# A nanobody against the CID domain of HUA2-LIKE 2

The surface covered by this nanobody was a short loop and the helices around it on the CID domain of Arabidopsis thaliana HUA2-LIKE 2, a patch of exposed backbone, basic side chains and hydrophobic groups.

Target sequence: DVQSTRESYEDALCSLVRTKESIGRATCLAMDLMKFGVSAKAMEILAHTLESESNLKRRVDLFFLVDSIAQCSKGLKGDTGCVYLSAIQVILPRLLAAAVPAGATTQENRKQCLKVLKLWLERRILPESIVRHHIRELDSHS

Starting nanobody: EVQLLESGGGEVQPGGSLRLSCAASGFTISDNTMHWYRQAPGKQREWVSTIDTDGSTRYASSVKGRFTISRDNAKNTLYLQMSSLRAEDTAVYYCAKEEWYEGDLYADVYWGQGTLVTVKP

Co-folded model of the target and the binder:
């Protein structure tokens, strides 16, 4: 049911590592939550987890889950995939601020998030102007 | 050639302890992110613990406080110290090395052969 799926999703976020298995499992759970009609809550949980994470490397891992959800959503037929893409587009400034916090020690975070954004540009995951804006923002703060 | 050889599995009673070892060859453990995974009968393989190159560790919520991942760089060996074992910890435990290819966003993993841990009911 939706409650058990939500709990599994939260557990997957807590255990997330940047491997195909871990990212894939969390992504599948996010897609299940979308089918239950609670994708906004799933994205809020992810954003909050990312914002609360003290480990810089894990912040990158969580942002790569955002990437996996976005790319998986782009591959879906019809307008079912646009739910997560629209949500991600709206909160992208929040997600990036959390993934690449201010400071001298976040160069690797910046590099990895730029890698994702450049891929989104290539694959047209979000509107080009939006993605280019965020690329410029990350580049200007180095 | 990369090899991961797990050992230390066996039967234990509930509440017991075991120490798993994973001898690595063909690469340096401290240069790689290393994991333990486990697979219970009839279930998918699940992540248990990670040790990163800088020595930082993370644990699945189901094992946090009971399991400790560590490594001995001189012996090129990864360990999982398991305590307060429960029936639900029964599984084949796998040592895993992250494998990164140029351009990849997500790692593949090299798996060991596994070592069986059985916690008696």
């Amino acid at each position: 049911d939706v409650q058990s799926t939500r709990e599994s999703y939260e557990d997957a976020l807590c255990s997330l590592v940047r491997t195909k298995e871990s990212i894939g499992r969390a992504t599948c759970l996010a897609m299940d939550l979308m089918k239950f009609g609670v994708s906004a809550k799933a994205m809020e949980i992810l954003a909050h987890t990312l914002e609360s994470e003290s480990n810089l490397k894990r912040r990158v891992d969580l942002f790569f889950l955002v990437d996996s959800i976005a790319q998986c959503s782009k591959g879906l037929k019809g307008d079912t995939g646009c739910v997560y893409l629209s949500a991600i587009q709206v909160i992208l400034p929040r997600l990036l601020a959390a993934a690449v916090p201010a400071g001298a020690t976040t160069q690797e975070n910046r590099k990895q998030c730029l890698k994702v954004l450049k891929l989104w540009l290539e694959r047209r995951i979000l509107p080009e102007s939006i993605v280019r804006h965020h690329i410029r923002e990350l580049d200007s703060h180095s | 050639e990369v090899q991961l050889l797990e050992s230390g599995g066996g039967e234990v009673q509930p509440g017991g302890s075991l120490r798993l070892s994973c001898a690595a060859s063909g690469f340096t453990i401290s240069d790689n992110t290393m994991h333990w995974y486990r697979q219970a009968p009839g279930k998918q393989r699940e992540w248990v613990s990670t040790i990163d190159t800088d020595g930082s560790t993370r644990y699945a919520s189901s094992v946090k406080g009971r399991f400790t991942i560590s490594r001995d760089n001189a012996k090129n060996t990864l360990y999982l110290q398991m305590s307060s074992l429960r029936a639900e910890d029964t599984a084949v435990y796998y040592c895993a090395k992250e494998e990164w290819y140029e351009g990849d966003l997500y790692a593949d993993v090299y798996w060991g052969q596994g070592t069986l841990v059985t916690v008696k009911p």

All structures were computed, and every outcome came from comparing how predicted interfaces scored, with nothing measured. Each step edited the incumbent, the best design up to that point. Numbering is sequential along each chain, with no antibody scheme applied.

## CDR3 along the target loop

The first step, V109L in the binder's CDR3, left the ranking about level. Leucine rested against target T19 just as valine had, and the starting design remained the incumbent.

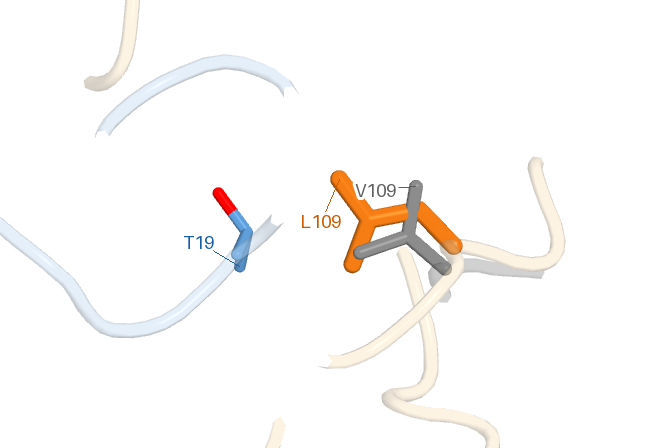
V109L beside target T19, with the old side chain gray, the new one orange and the target blue. These views use one predicted model apiece and draw its polar contacts as dashes; the discussion ignores those that don't recur across predictions.

A107D, also in CDR3, gave a far poorer predicted binder. Alanine had lain against target T19, its backbone hydrogen-bonded to those of target R18 and K20. Aspartate could not be placed reliably; main chains paired so closely probably leave little room for a carboxylate.

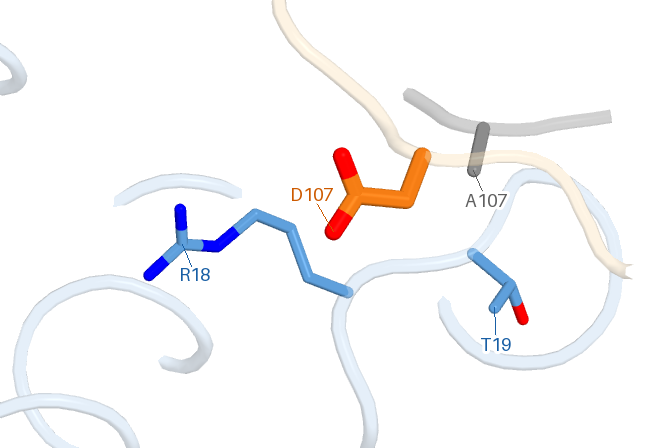
A107D with target R18 and T19.

Combining D52N in CDR2 with A107G produced a design that ranked worse. Binder D52 had only grazed target K57, and neither new residue had a dependable position. Glycine may have loosened the backbone pairing, but this step could not separate the two edits.

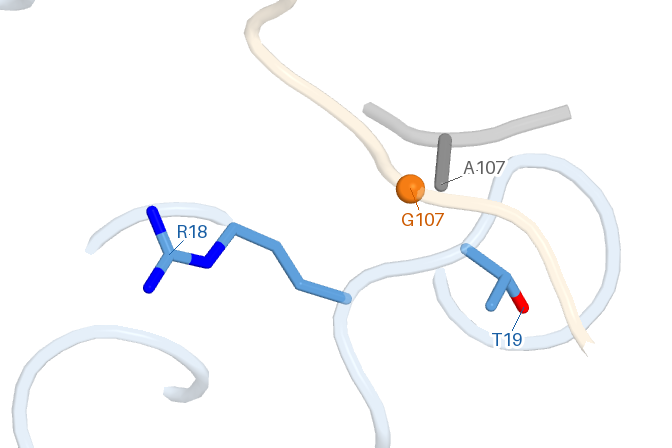
A107G with target R18 and T19.

With A107Y, the nanobody was far less likely to bind, by the model. Alanine's backbone bonds gave way to an uncertain placement. Since acidic and aromatic replacements had both failed, I inferred that the fit against target T19 called for a small side chain.

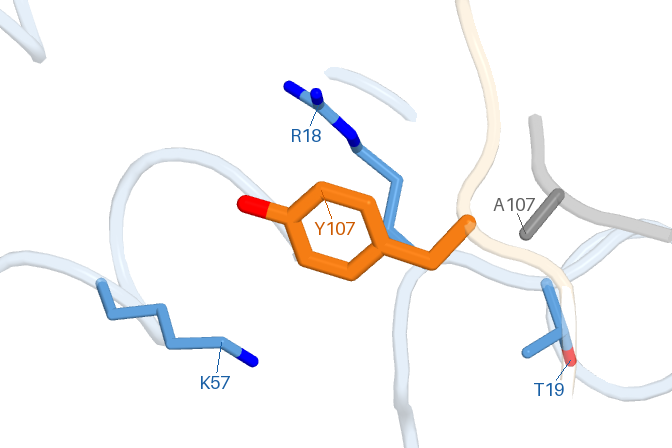
A107Y with target R18, T19 and K57.

Next door, D108E was inferior by the score. Aspartate had formed a salt bridge with target K20, whereas glutamate found no clear position. The charge was unchanged, so the added length or flexibility was the likelier problem.

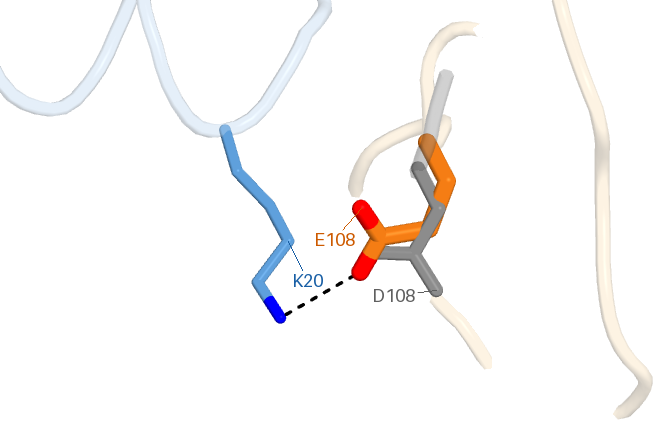
D108E with target K20.

Y106T in CDR3 ranked far worse. Tyrosine had nestled among target T19, K20, I23 and F64, hydrogen-bonding to target D67 and the backbone of F64 and S68. Threonine, which the model could not settle, presumably lacked the reach to span loop and helix.

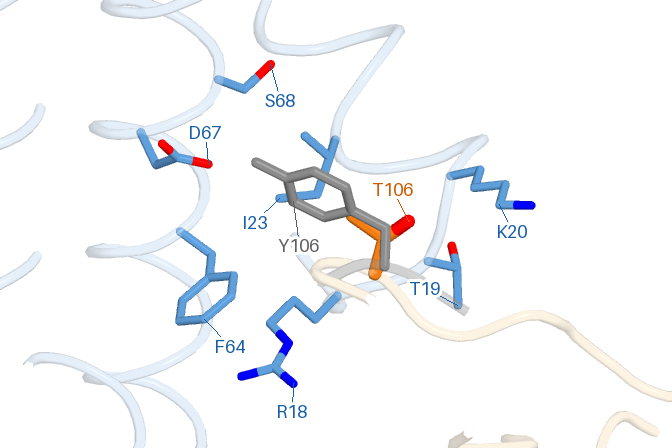
Y106T with target R18, T19, K20, I23, F64, D67 and S68.

## CDR2 and CDR3 against the helices

R58V in the binder's CDR2 made little difference to the score and was not kept. Arginine had hydrogen-bonded to the backbone of target C14 and L16 while lying against the like-charged target R58; valine kept only the packing. Elsewhere, polar contacts appeared with target K20, E21 and R25, and some packing on target V17, R18 and K115 vanished. The gains and losses may have cancelled.

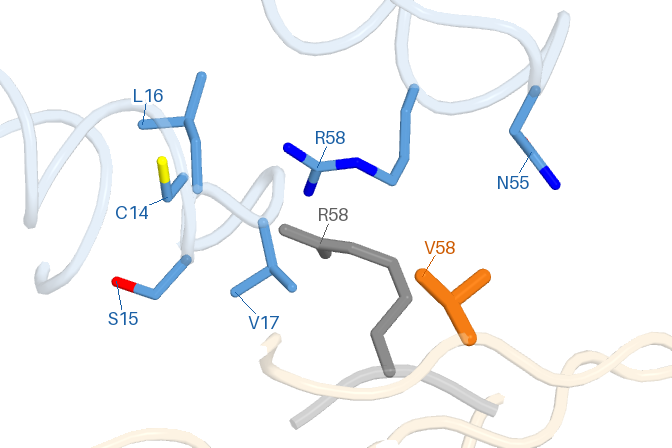
Binder R58V with target C14, L16, R58 and their neighbours.

L105M in CDR3 made a better predicted binder, which became the incumbent. Methionine retained leucine's backbone hydrogen bond to target R18 and its contacts with target F64, K115 and L119, and also reached V116. The longer side chain seemed to fill this largely hydrophobic patch more fully.

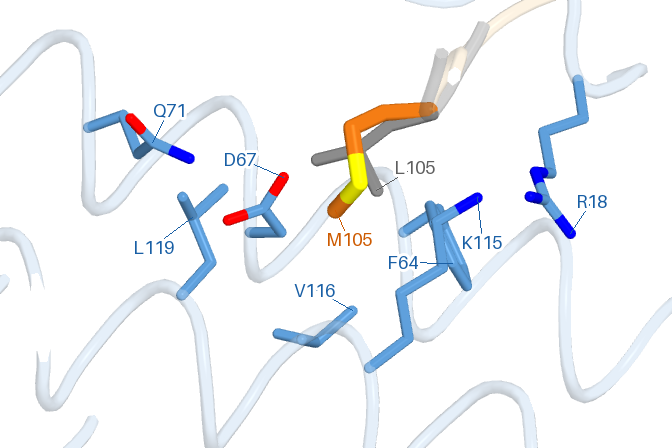
L105M with target residues including R18, F64, K115, V116 and L119.

Binder R58D ranked worse. It replaced the like-charge contact with target R58 by a salt bridge, and further bridges appeared to target K57 and K20, although binder A107 lost its packing on target T19. These mostly attractive changes did not explain the drop.

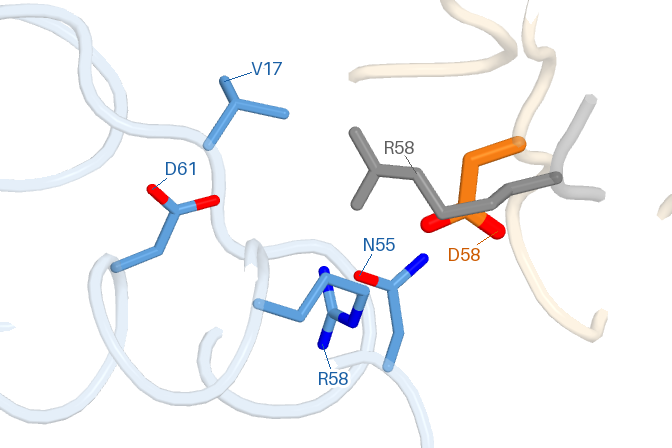
Binder R58D with target V17, N55, R58 and D61.

D52N, now on its own, was superior by the score and was carried forward. Where aspartate had scarcely reached target K57, asparagine packed against it, so a neutral amide apparently suited this spot despite the nearby positive charge. That cast suspicion on A107G in the earlier pair, though the background had since changed.

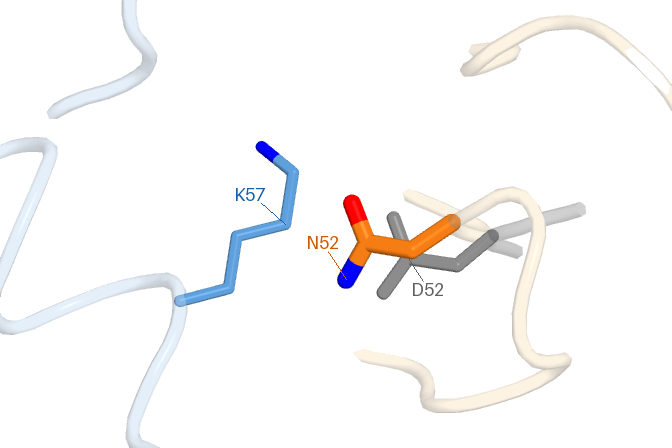
D52N with target K57.

## The target loop and its flanks

V109L, tried on this newer incumbent, ranked better and was retained. Either side chain touched target T19, but contacts shifted elsewhere. Binder W47 traded target V17 for C14, binder N52 moved from target K57 to N55, binder T33 met target K57, and binder E98 left target T19. The value of this once neutral edit evidently depended on the surrounding sequence.

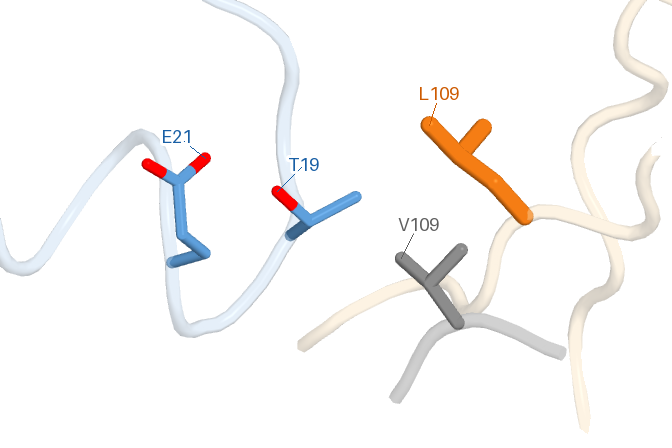
V109L with target T19 and E21.

Y106D left the design far less likely to bind, by the model. In this incumbent the ring lay against target R18, T19, K20 and I23. Aspartate had no reliable placement, and a short, charged group was probably a poor substitute for that broad packing surface.

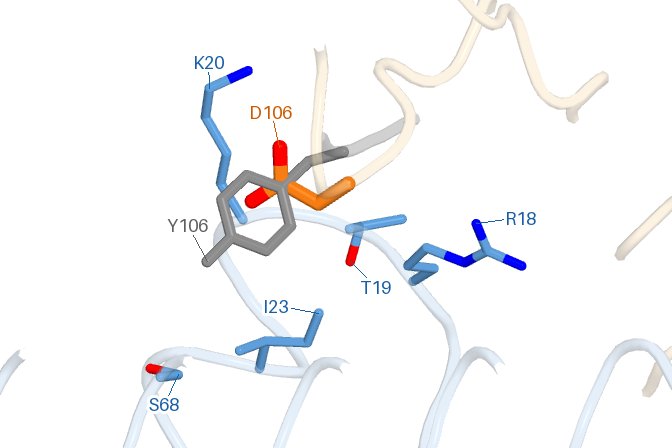
Y106D with target R18, T19, K20, I23 and S68.

Back in CDR2, R58Y proved far inferior by the score. Arginine had donated hydrogen bonds to the backbone of target C14 and L16, whereas tyrosine's position was uncertain. A rigid ring may have been unable to follow the same path to the loop's edge.

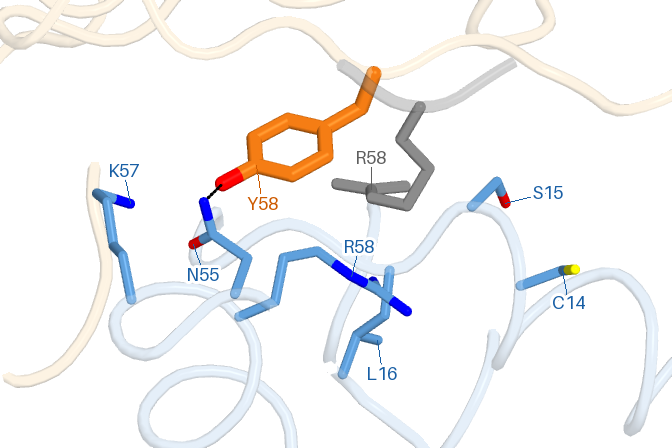
Binder R58Y with target C14, S15, L16, N55, K57 and R58.

Y101D in CDR3 yielded a better predicted binder and joined the incumbent. Neither residue made a consistent contact with the target. Binder M105 regained packing on target L119, which had lapsed in the meantime, while binder D104 lost a backbone hydrogen bond to target K115. The benefit was presumably indirect, and the contacts left it unexplained.

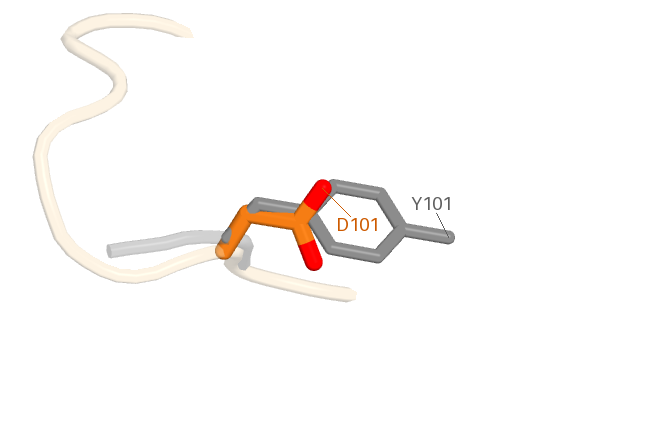
Y101D, with no target residue near enough to draw.

Repeated in this background, Y106D again ranked far worse. Tyrosine's packing across target R18, T19, K20 and I23 was once more exchanged for an ill-defined position, so the edit at binder position 101 had apparently not eased the need for the ring.

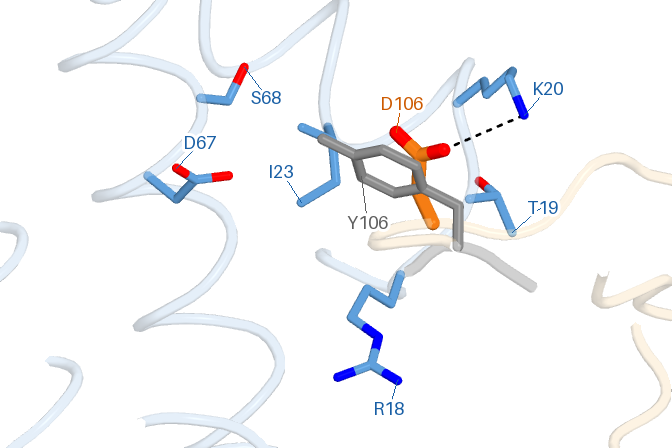
Y106D with target R18, T19, K20, I23, D67 and S68.

Binder R58F made a far poorer predicted binder. Phenylalanine leaned on target V17 and R58 but could not supply arginine's hydrogen bonds to the target backbone. Binder W47 lost target C14, and binder N52 and D54 lost target N55, despite gains at target K57, F64 and K115. Valine had earlier shed the same backbone bonds at no clear cost, so aromatic bulk seemed the likelier cause.

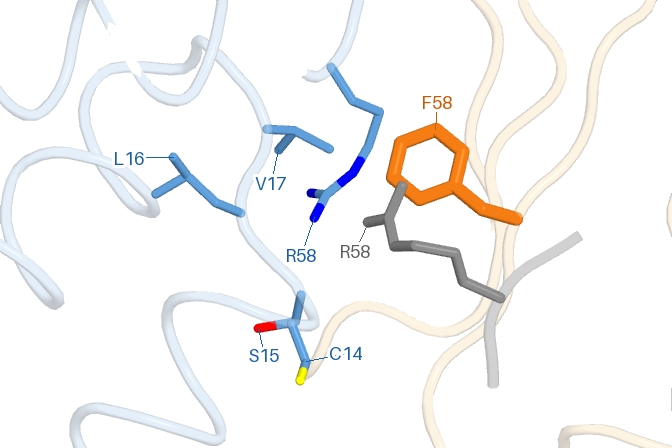
Binder R58F with target C14, S15, L16, V17 and R58.

## Where the loop meets the helices

H35M in CDR1 and M105Y in CDR3 were together superior by the score, and both were kept. Methionine touched target V17 as histidine had. Tyrosine preserved the packing of binder M105 on target F64 and L119, added target K115 and D67, and restored the backbone hydrogen bond to target R18. It also hydrogen-bonded to target D67, while binder R58 lost its bond to target L16. A ring with a polar tip plausibly suited a hydrophobic patch edged by an acid, but neither edit could be credited alone.

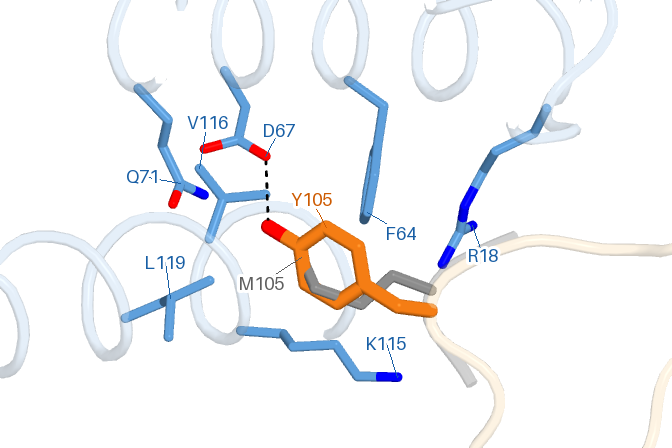
M105Y with target residues including R18, F64, D67, K115 and L119.

Y106V ranked far worse. Tyrosine had still been covering target R18, T19, K20 and I23, and valine could not be positioned with confidence. Taken with threonine and aspartate, this suggested that a short side chain would not serve, whatever its polarity.

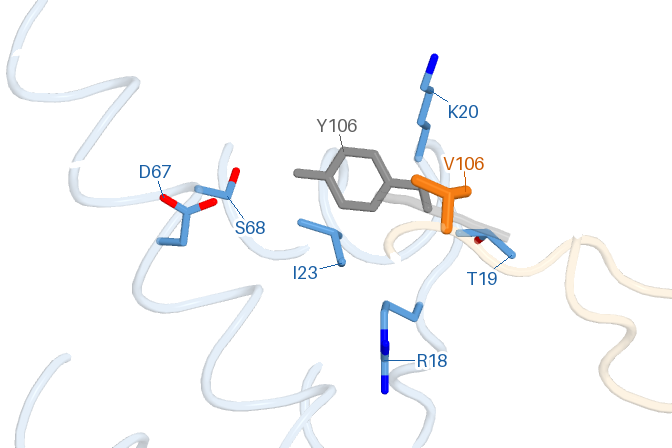
Y106V with target R18, T19, K20, I23, D67 and S68.

## The whole interface

The best design carried H35M, D52N, Y101D, L105Y (by way of methionine) and V109L. It ranked far better than the start, and its interface was predicted with confidence.

Final nanobody: EVQLLESGGGEVQPGGSLRLSCAASGFTISDNTMMWYRQAPGKQREWVSTINTDGSTRYASSVKGRFTISRDNAKNTLYLQMSSLRAEDTAVYYCAKEEWDEGDYYADLYWGQGTLVTVKP

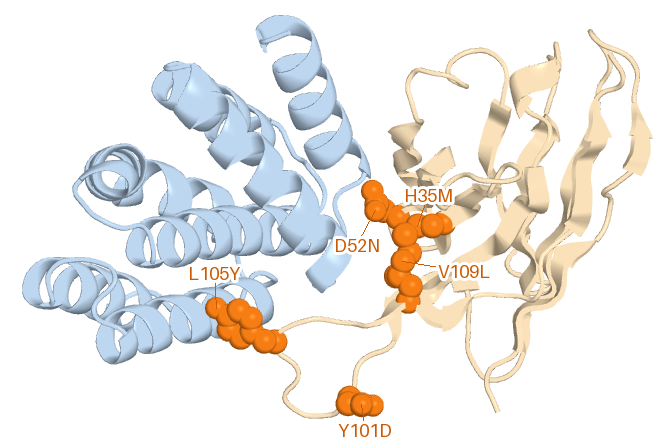
The final complex, with the target pale blue, the binder pale orange and side chains that differ from the start as orange spheres.

The predictions favored an interface built around binder positions 105 to 107. That meant a large side chain at 105 against target F64 and L119, tyrosine at 106 across the target loop and I23, and alanine at 107, pairing its backbone with target R18. Beside these, aspartate outranked glutamate at 108, leucine at 109 helped once other edits were present, and aspartate at 101 helped without a steady contact. Methionine at 35 covered target V17, though its own contribution was untested.

In CDR2, the predictions favored neutral asparagine at 52, near target N55, and arginine at 58 for the backbone of target C14, with valine tolerated when tried. They argued against short side chains at 106, bulk or an acid at 107 (probably glycine too), and aromatic rings at 58. Aspartate at 58 was also disfavored, even though it offered the obvious salt bridge.